Tuning a minibinder against a Bifidobacterium toxin

The target is a toxin, or possibly one domain of it, from an unclassified Bifidobacterium.

Target sequence: MFARRNYGGAGEPPPDEGIMWYNIKLFPLNSAMKHGVSKEDMCHVARHPRVIMTLREEPRKELYLGFDTVGRPLEVIVDDMPPGKAIIHAMPMRKKYVPYLRGGQQ

Starting binder: MKKLSLKEILEKIIKYLKNWFKRHLDDVKEEREEIIKESGDEKYADEIMKELKEIYEEYMKKYKKLLKKAE

In silico complex, binder last:
Amino acid sequence: MFARRNYGGAGEPPPDEGIMWYNIKLFPLNSAMKHGVSKEDMCHVARHPRVIMTLREEPRKELYLGFDTVGRPLEVIVDDMPPGKAIIHAMPMRKKYVPYLRGGQQ
Amino acid sequence: MKKLSLKEILEKIIKYLKNWFKRHLDDVKEEREEIIKESGDEKYADEIMKELKEIYEEYMKKYKKLLKKAE
């Protein structure tokens, strides 16, 4: 296998400012902090999700389930927005999504 | 070989952003109503949409400015 996992990522933009189509950029919204999740924690989940579920195909909207930097479960909504991805909502994971972390029912 | 001019790159980016935002506007009404129903907060839905529009407008301005320089 020639390709390695390279989603470990890298949050570094290329030197050519203002041209984003070469890199996936995260746009954590100020409004997404409404439920007390910092931008750093919502971005951590967006980069290291445990489960991704599609909420809408077009335009693409996804629910990311994962853990913040101290292990607290979060749910994060990600809207595809070229040239990147907008994080539009984040909150402590609701009980109905906890089973998905163990491969349980939807 | 496949050497893209800066002008050609910028034109493609601008076209892509316009098409994306047009599709997003078509879906905005449905998303806003869903957010209001679930959150009970009309301001939250409007704040999300406002921020998405601001990002779109910021990048559109940047690319159009760069395109002008490339002409």
């Amino acid at each position: 296998m020639f390709a390695r996992r390279n989603y470990g990522g890298a949050g570094e933009p290329p030197p050519d400012e203002g041209i984003m189509w070469y890199n996936i950029k995260l746009f954590p919204l100020n409004s997404a902090m409404k439920h007390g999740v910092s931008k750093e924690d919502m971005c951590h989940v967006a980069r290291h999700p445990r489960v991704i579920m599609t909420l809408r195909e077009e335009p693409r909207k996804e629910l990311y389930l994962g853990f913040d930097t101290v292990g607290r479960p979060l749910e994060v909504i990600v809207d595809d927005m070229p040239p990147g991805k907008a994080i539009i909502h984040a909150m402590p994971m609701r009980k109905k999504y906890v089973p998905y972390l163990r491969g349980g029912q939807q | 070989m496949k050497k893209l001019s800066l002008k050609e790159i910028l034109e493609k980016i601008i076209k892509y952003l316009k098409n994306w935002f047009k599709r997003h506007l078509d879906d905005v009404k449905e998303e806003r109503e869903e957010i209001i129903k679930e959150s009970g907060d009309e301001k939250y839905a409007d704040e999300i949409m406002k921020e998405l529009k601001e990002i779109y407008e910021e990048y559109m301005k940047k690319y159009k400015k760069l395109l002008k320089k490339a002409e």

All structures and binding outcomes here are computed predictions, not measurements.

Q: What is the predicted impact of the binder mutation E31I on binding strength?

A: It is essentially unaffected, so the starting design remains the reference, the best design so far. On the binder's first helix, E31 forms a salt bridge with target K61, while isoleucine only grazes target R56. The bridge may be dispensable, or new packing by binder Y44 and L52 may offset its loss.

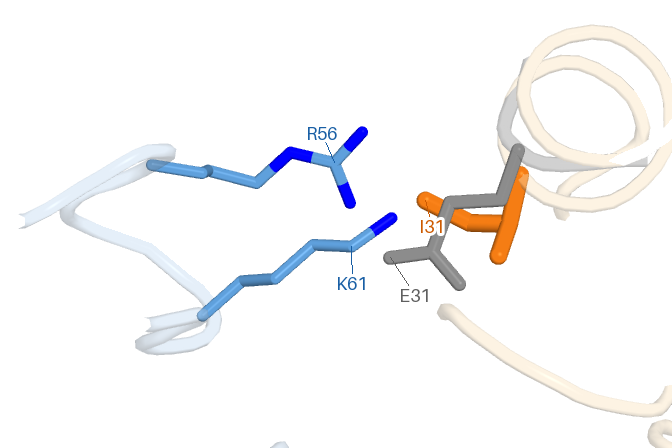
E31I near target R56 and K61, with the old side chain gray, the new one orange and target residues blue. In every panel, a dashed line is a polar contact in that particular model; some don't hold up in repeat predictions, and the text doesn't count them.

Q: Had the binder carried E51L, would it hold the target more firmly?

A: No, it is predicted to hold far less firmly. On the second helix, E51 lies against target L29 and N30, and hydrogen bonds to the backbone of N30 and S31 and to the S31 side chain. Leucine's side chain cannot make these bonds, which probably explains why the variant finds no reliable binding pose.

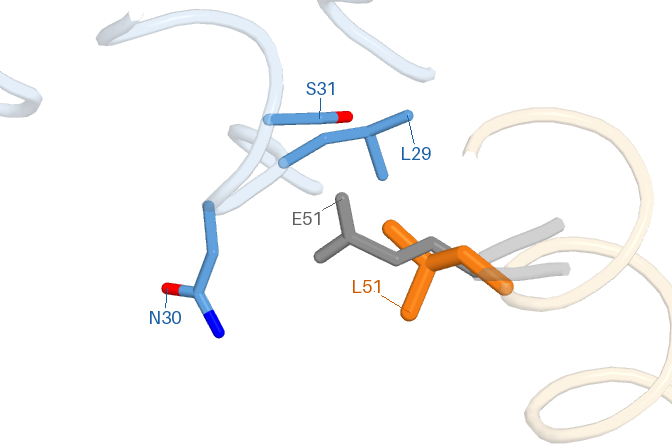
E51L, overlaid on the reference pose, beside target L29, N30 and S31.

Q: Is the I9F variant a stronger or weaker binder than the reference?

A: Neither, it is predicted to be about on par. Neither residue at this first-helix position keeps a steady hold on the target, so the larger ring apparently has little to offer.

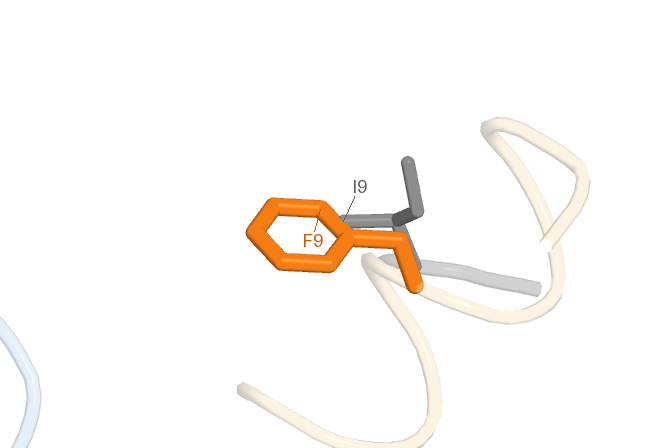
I9F, with the old binder overlaid on the new pose and no target residue nearby.

Q: If we introduce E51H, should we expect the binder to improve?

A: No, expect a steep decline. The binder can no longer be placed with confidence. Histidine can hydrogen bond, but its ring presumably cannot reproduce glutamate's fit against target N30 and S31.

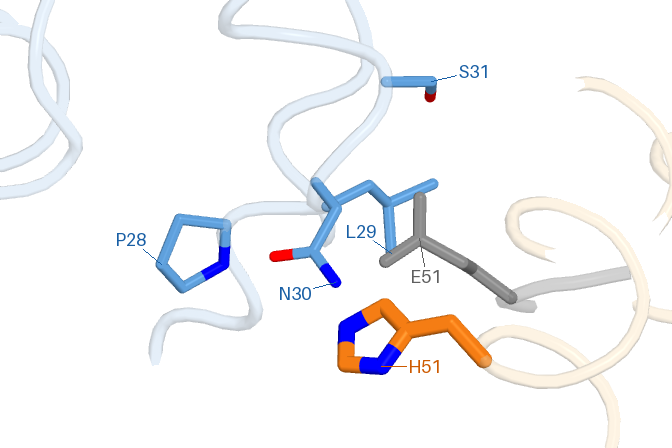
E51H beside target P28, L29, N30 and S31.

Q: Would L6E+E31W strengthen the binder's grip?

A: No, predicted binding stays roughly where it was. Position 6, on the first helix, has no lasting target contact before or after. W31 trades the salt bridge with target K61 for packing against target I88, and the pose shifts, with no net benefit.

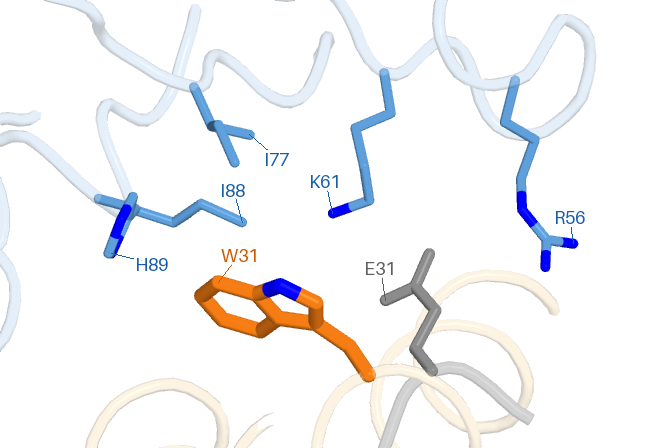
E31W among target R56, K61, I77, I88 and H89.

Q: Quick question: does Y44P make the binder bind better?

A: No, it is predicted to bind worse. On the second helix, Y44 rests against target S31, K34 and H89 and hydrogen bonds to H89. The proline variant has no dependable pose. Besides removing the ring, proline lacks a backbone NH and may distort the helix.

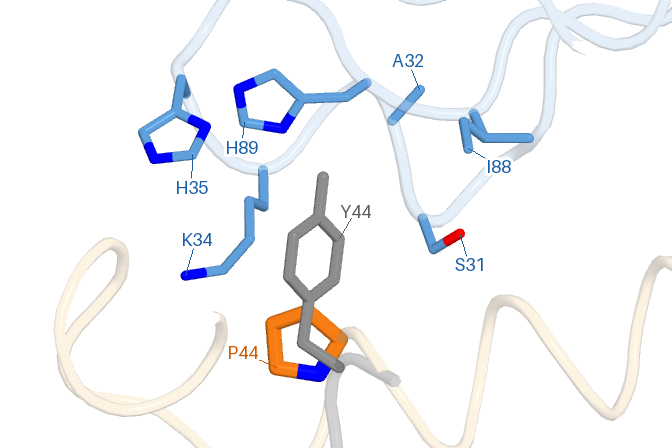
Y44P among target S31, A32, K34, H35, I88 and H89.

Q: How does D41N affect binding strength?

A: Predicted binding strength decreases. D41, in the loop between the binder's helices, forms a salt bridge with target K34, and with asparagine the pose becomes uncertain. The two side chains are similar in size, which points to the lost negative charge.

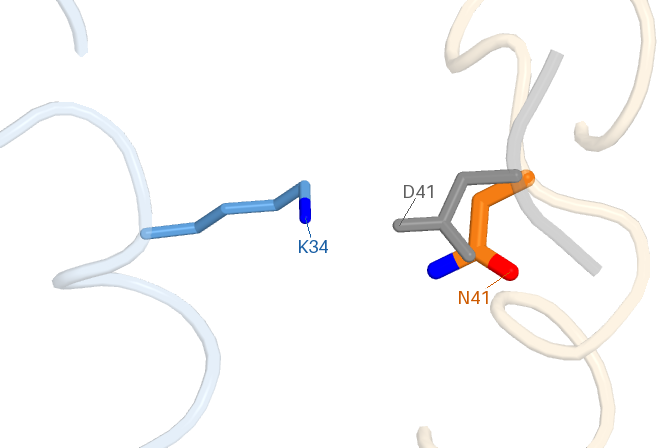
D41N, overlaid on the reference pose, beside target K34.

Q: With E51T, would the binder hold on more firmly?

A: No, far less firmly in the prediction, and no convincing pose emerges. Threonine is neutral and probably too short to reach target N30 and S31 as glutamate does.

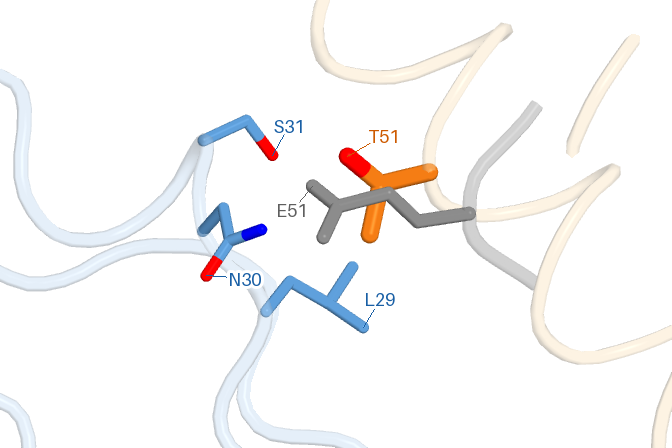
E51T beside target L29, N30 and S31.

Q: Is the E38L variant stronger or weaker than the reference?

A: Stronger, as modelled. E38, late in the first helix, has no stable partner, whereas leucine nestles against target I77 and H89, plausibly burying nonpolar surface. Binder W20 and L52 also gain contacts with target P59 and I88, respectively. E38L is carried forward in the new reference.

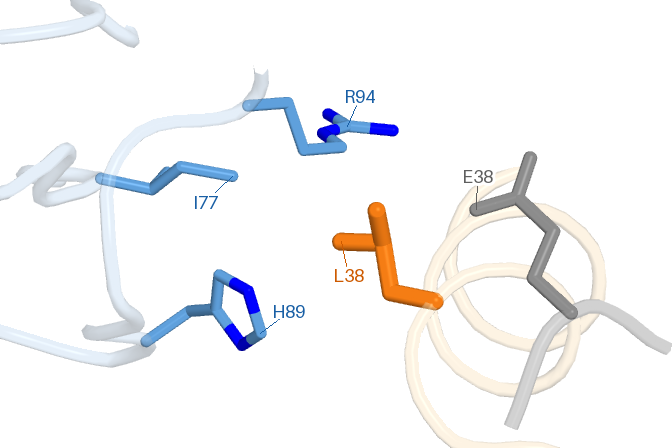
E38L near target I77, H89 and R94, with the old binder overlaid on the new pose.

Q: If we add D27A, should we expect an improvement?

A: Yes, improvement is expected. On the first helix, D27 pairs with target R56 in the starting design but has no steady contact in the current reference. Alanine fits against target R56 and P59. It favors helices and may spare the cost of holding an unpaired charge near the interface. D27A joins the reference.

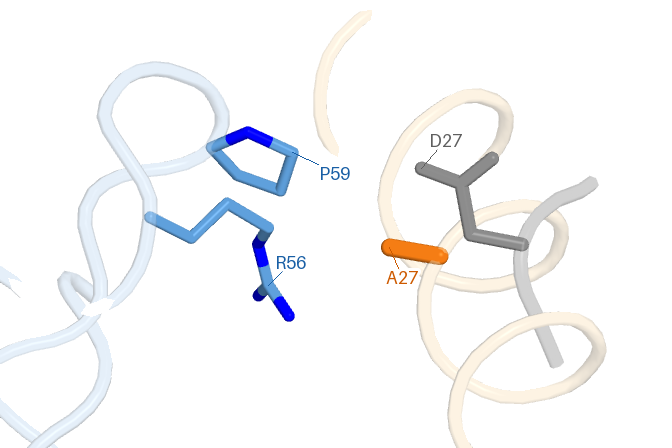
D27A beside target R56 and P59.

Q: Would H24Q strengthen the grip?

A: Yes, it strengthens predicted binding. On the first helix, H24 touches target P59 and D79 and hydrogen bonds to D79. Glutamine gives up the packing but bonds to both target R56 and D79, so its flexible amide may suit this charged pair better. H24Q is kept.

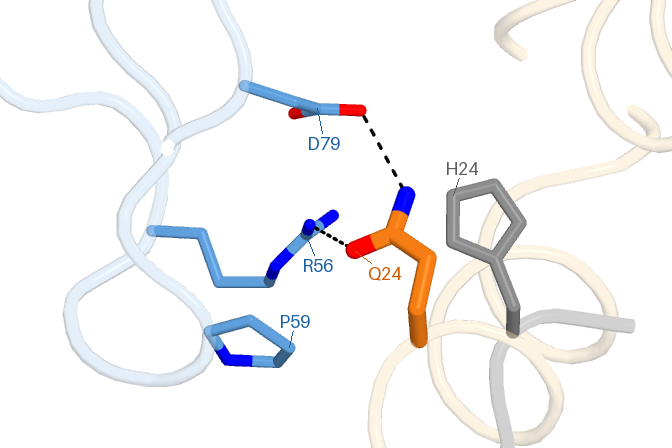
H24Q beside target R56, P59 and D79.

Q: Quick question: does Q24L+Y44T improve binding?

A: Yes, computed binding goes up. L24 replaces glutamine's hydrogen bonds with packing against target P59 and D79. T44 only brushes target S31 and K34, losing tyrosine's hydrogen bonds to target H89 and the I88 backbone, while binder S39 and D41 settle against K34.

Neither mutation can be credited alone, and both enter the reference. Tyrosine is evidently replaceable in this setting, which suggests that the trouble with Y44P lies in proline itself.

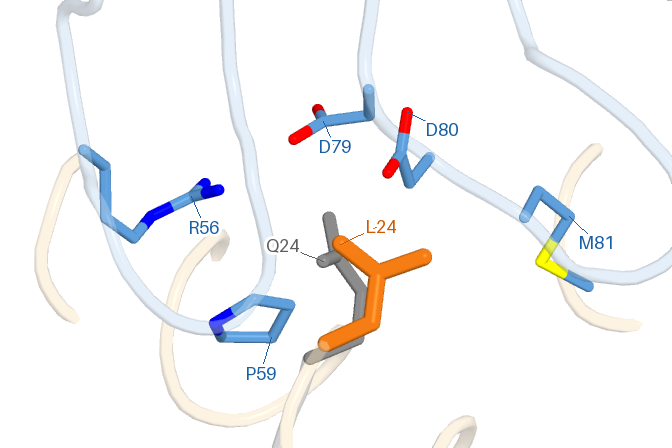
Q24L among target R56, P59, D79, D80 and M81.

Q: What impact does I9K+K43N have on binding strength?

A: Predicted strength is about the same. Position 9 on the first helix and position 43 on the second make no consistent target contact in either version, so their charges seem to matter little.

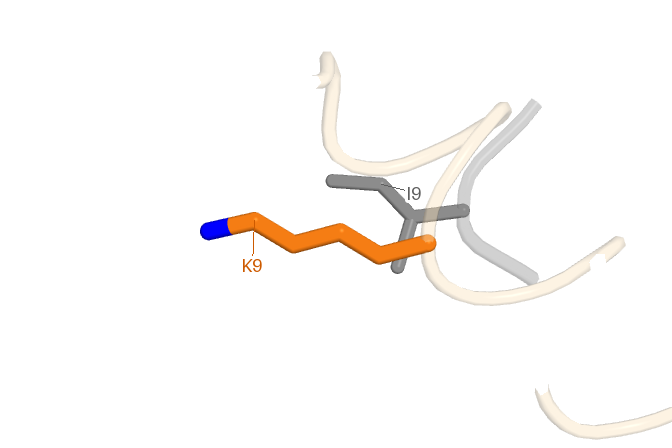
I9K, with no target residue close enough to show.

Q: Had the binder carried E31D, would it hold more firmly?

A: No, it is predicted to hold less firmly. In this reference E31 forms salt bridges with target R56 and K61, and the shorter aspartate keeps both. Binder A27 gains a contact with target P59 while binder R23 loses one. These contacts do not clearly explain the decline.

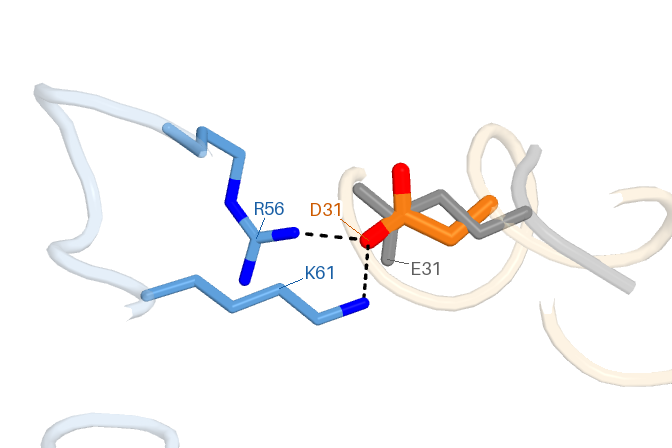
E31D beside target R56 and K61.

Q: Is R23K+Y56R stronger or weaker than the reference?

A: Neither, the prediction puts it about level. On the first helix, lysine preserves arginine's salt bridge with target E58 and its packing against P59. On the second, Y56 only skims target M81, and its replacement finds no steady partner. Extra packing by binder W20 and F21 brings no overall gain.

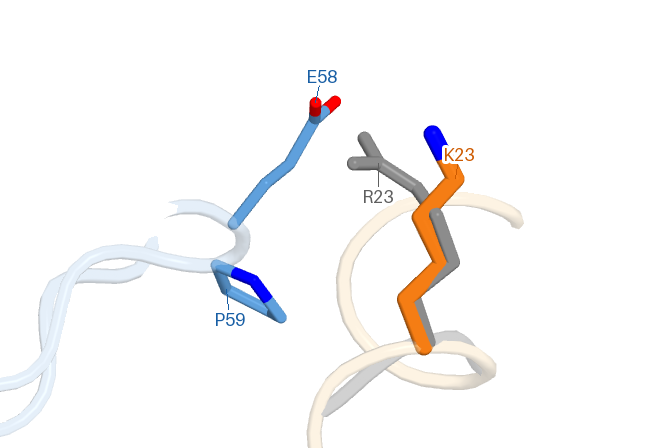
R23K, from the double variant, beside target E58 and P59.

Q: If we introduce R23K alone, should we expect an improvement?

A: No, expect no meaningful change. The contacts with target E58 and P59 persist, suggesting that either long, positive side chain serves.

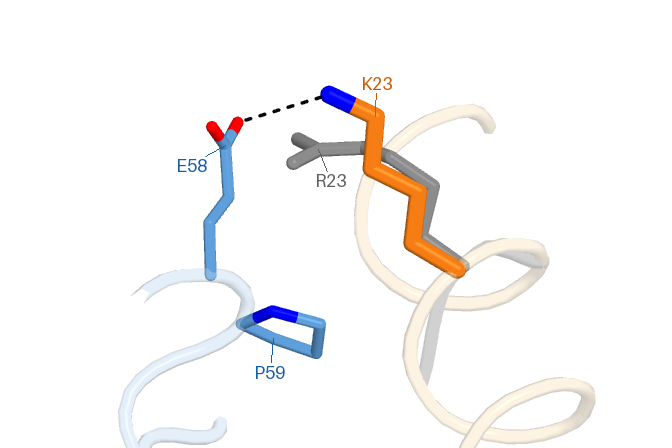
R23K beside target E58 and P59.

Q: Would A27L+E51Q strengthen the binder's grip?

A: No, it greatly weakens the predicted grip. L27 keeps alanine's contact with target R56 and adds P59, though binder W20, L24 and S39 each lose some packing and binder E31 comes close to the like charge of target D79. Q51 still bonds to the target's N30 backbone and S31 side chain, but loses the S31 backbone bond and the packing against N30. The other mutations at position 51 make E51Q the likelier cause, but crowding by L27 cannot be excluded.

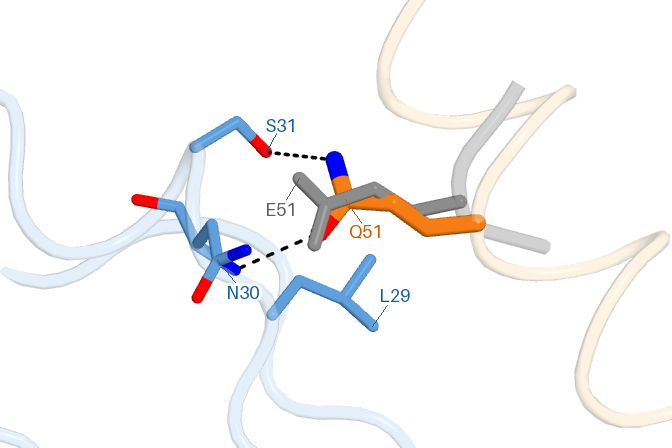
E51Q beside target L29, N30 and S31.

The best design overall is H24L+D27A+E38L+Y44T relative to the start, with a confidently modelled interface and far better predicted binding.

Final binder: MKKLSLKEILEKIIKYLKNWFKRLLDAVKEEREEIIKLSGDEKTADEIMKELKEIYEEYMKKYKKLLKKAE

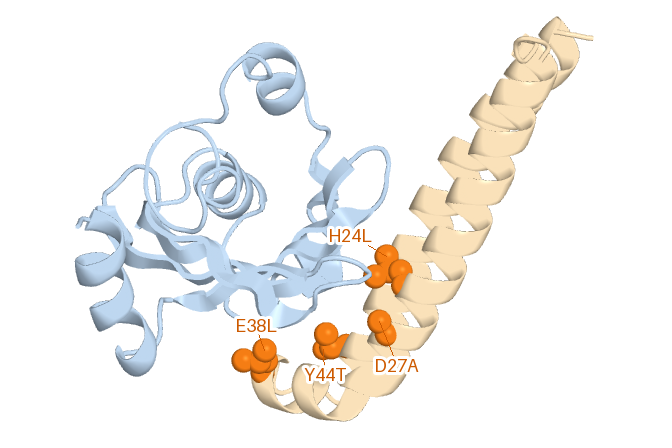
The final complex, with the target pale blue, the binder pale orange and the side chains that differ from the start as orange spheres.

Against this target, the predictions most clearly favor glutamate at binder position 51, bonded to target N30 and S31. They also favor a negative D41 facing target K34, which binder E47 pairs with too, and accept arginine or lysine at 23 opposite target E58. Binder E31 reaches target R56 and K61, although hydrophobic replacements are tolerated in the starting design.

Around these polar anchors, the favored design relies on nonpolar packing. Binder Y16, L17 and W20 gather on target P82, with W20 also bonding to the target's D80 backbone. Binder I48 meets target L29 and I88, while binder I55 and Y59 cover target F27. The predictions prefer alanine at 27, leucine at 38, and leucine at 24 together with threonine at 44, though L38 ends up with only a backbone hydrogen bond to target H35.

They argue against replacing E51, neutralizing D41, shortening E31 to aspartate or putting proline at 44, and show no gain from the mutations away from the interface at 6, 9 and 43.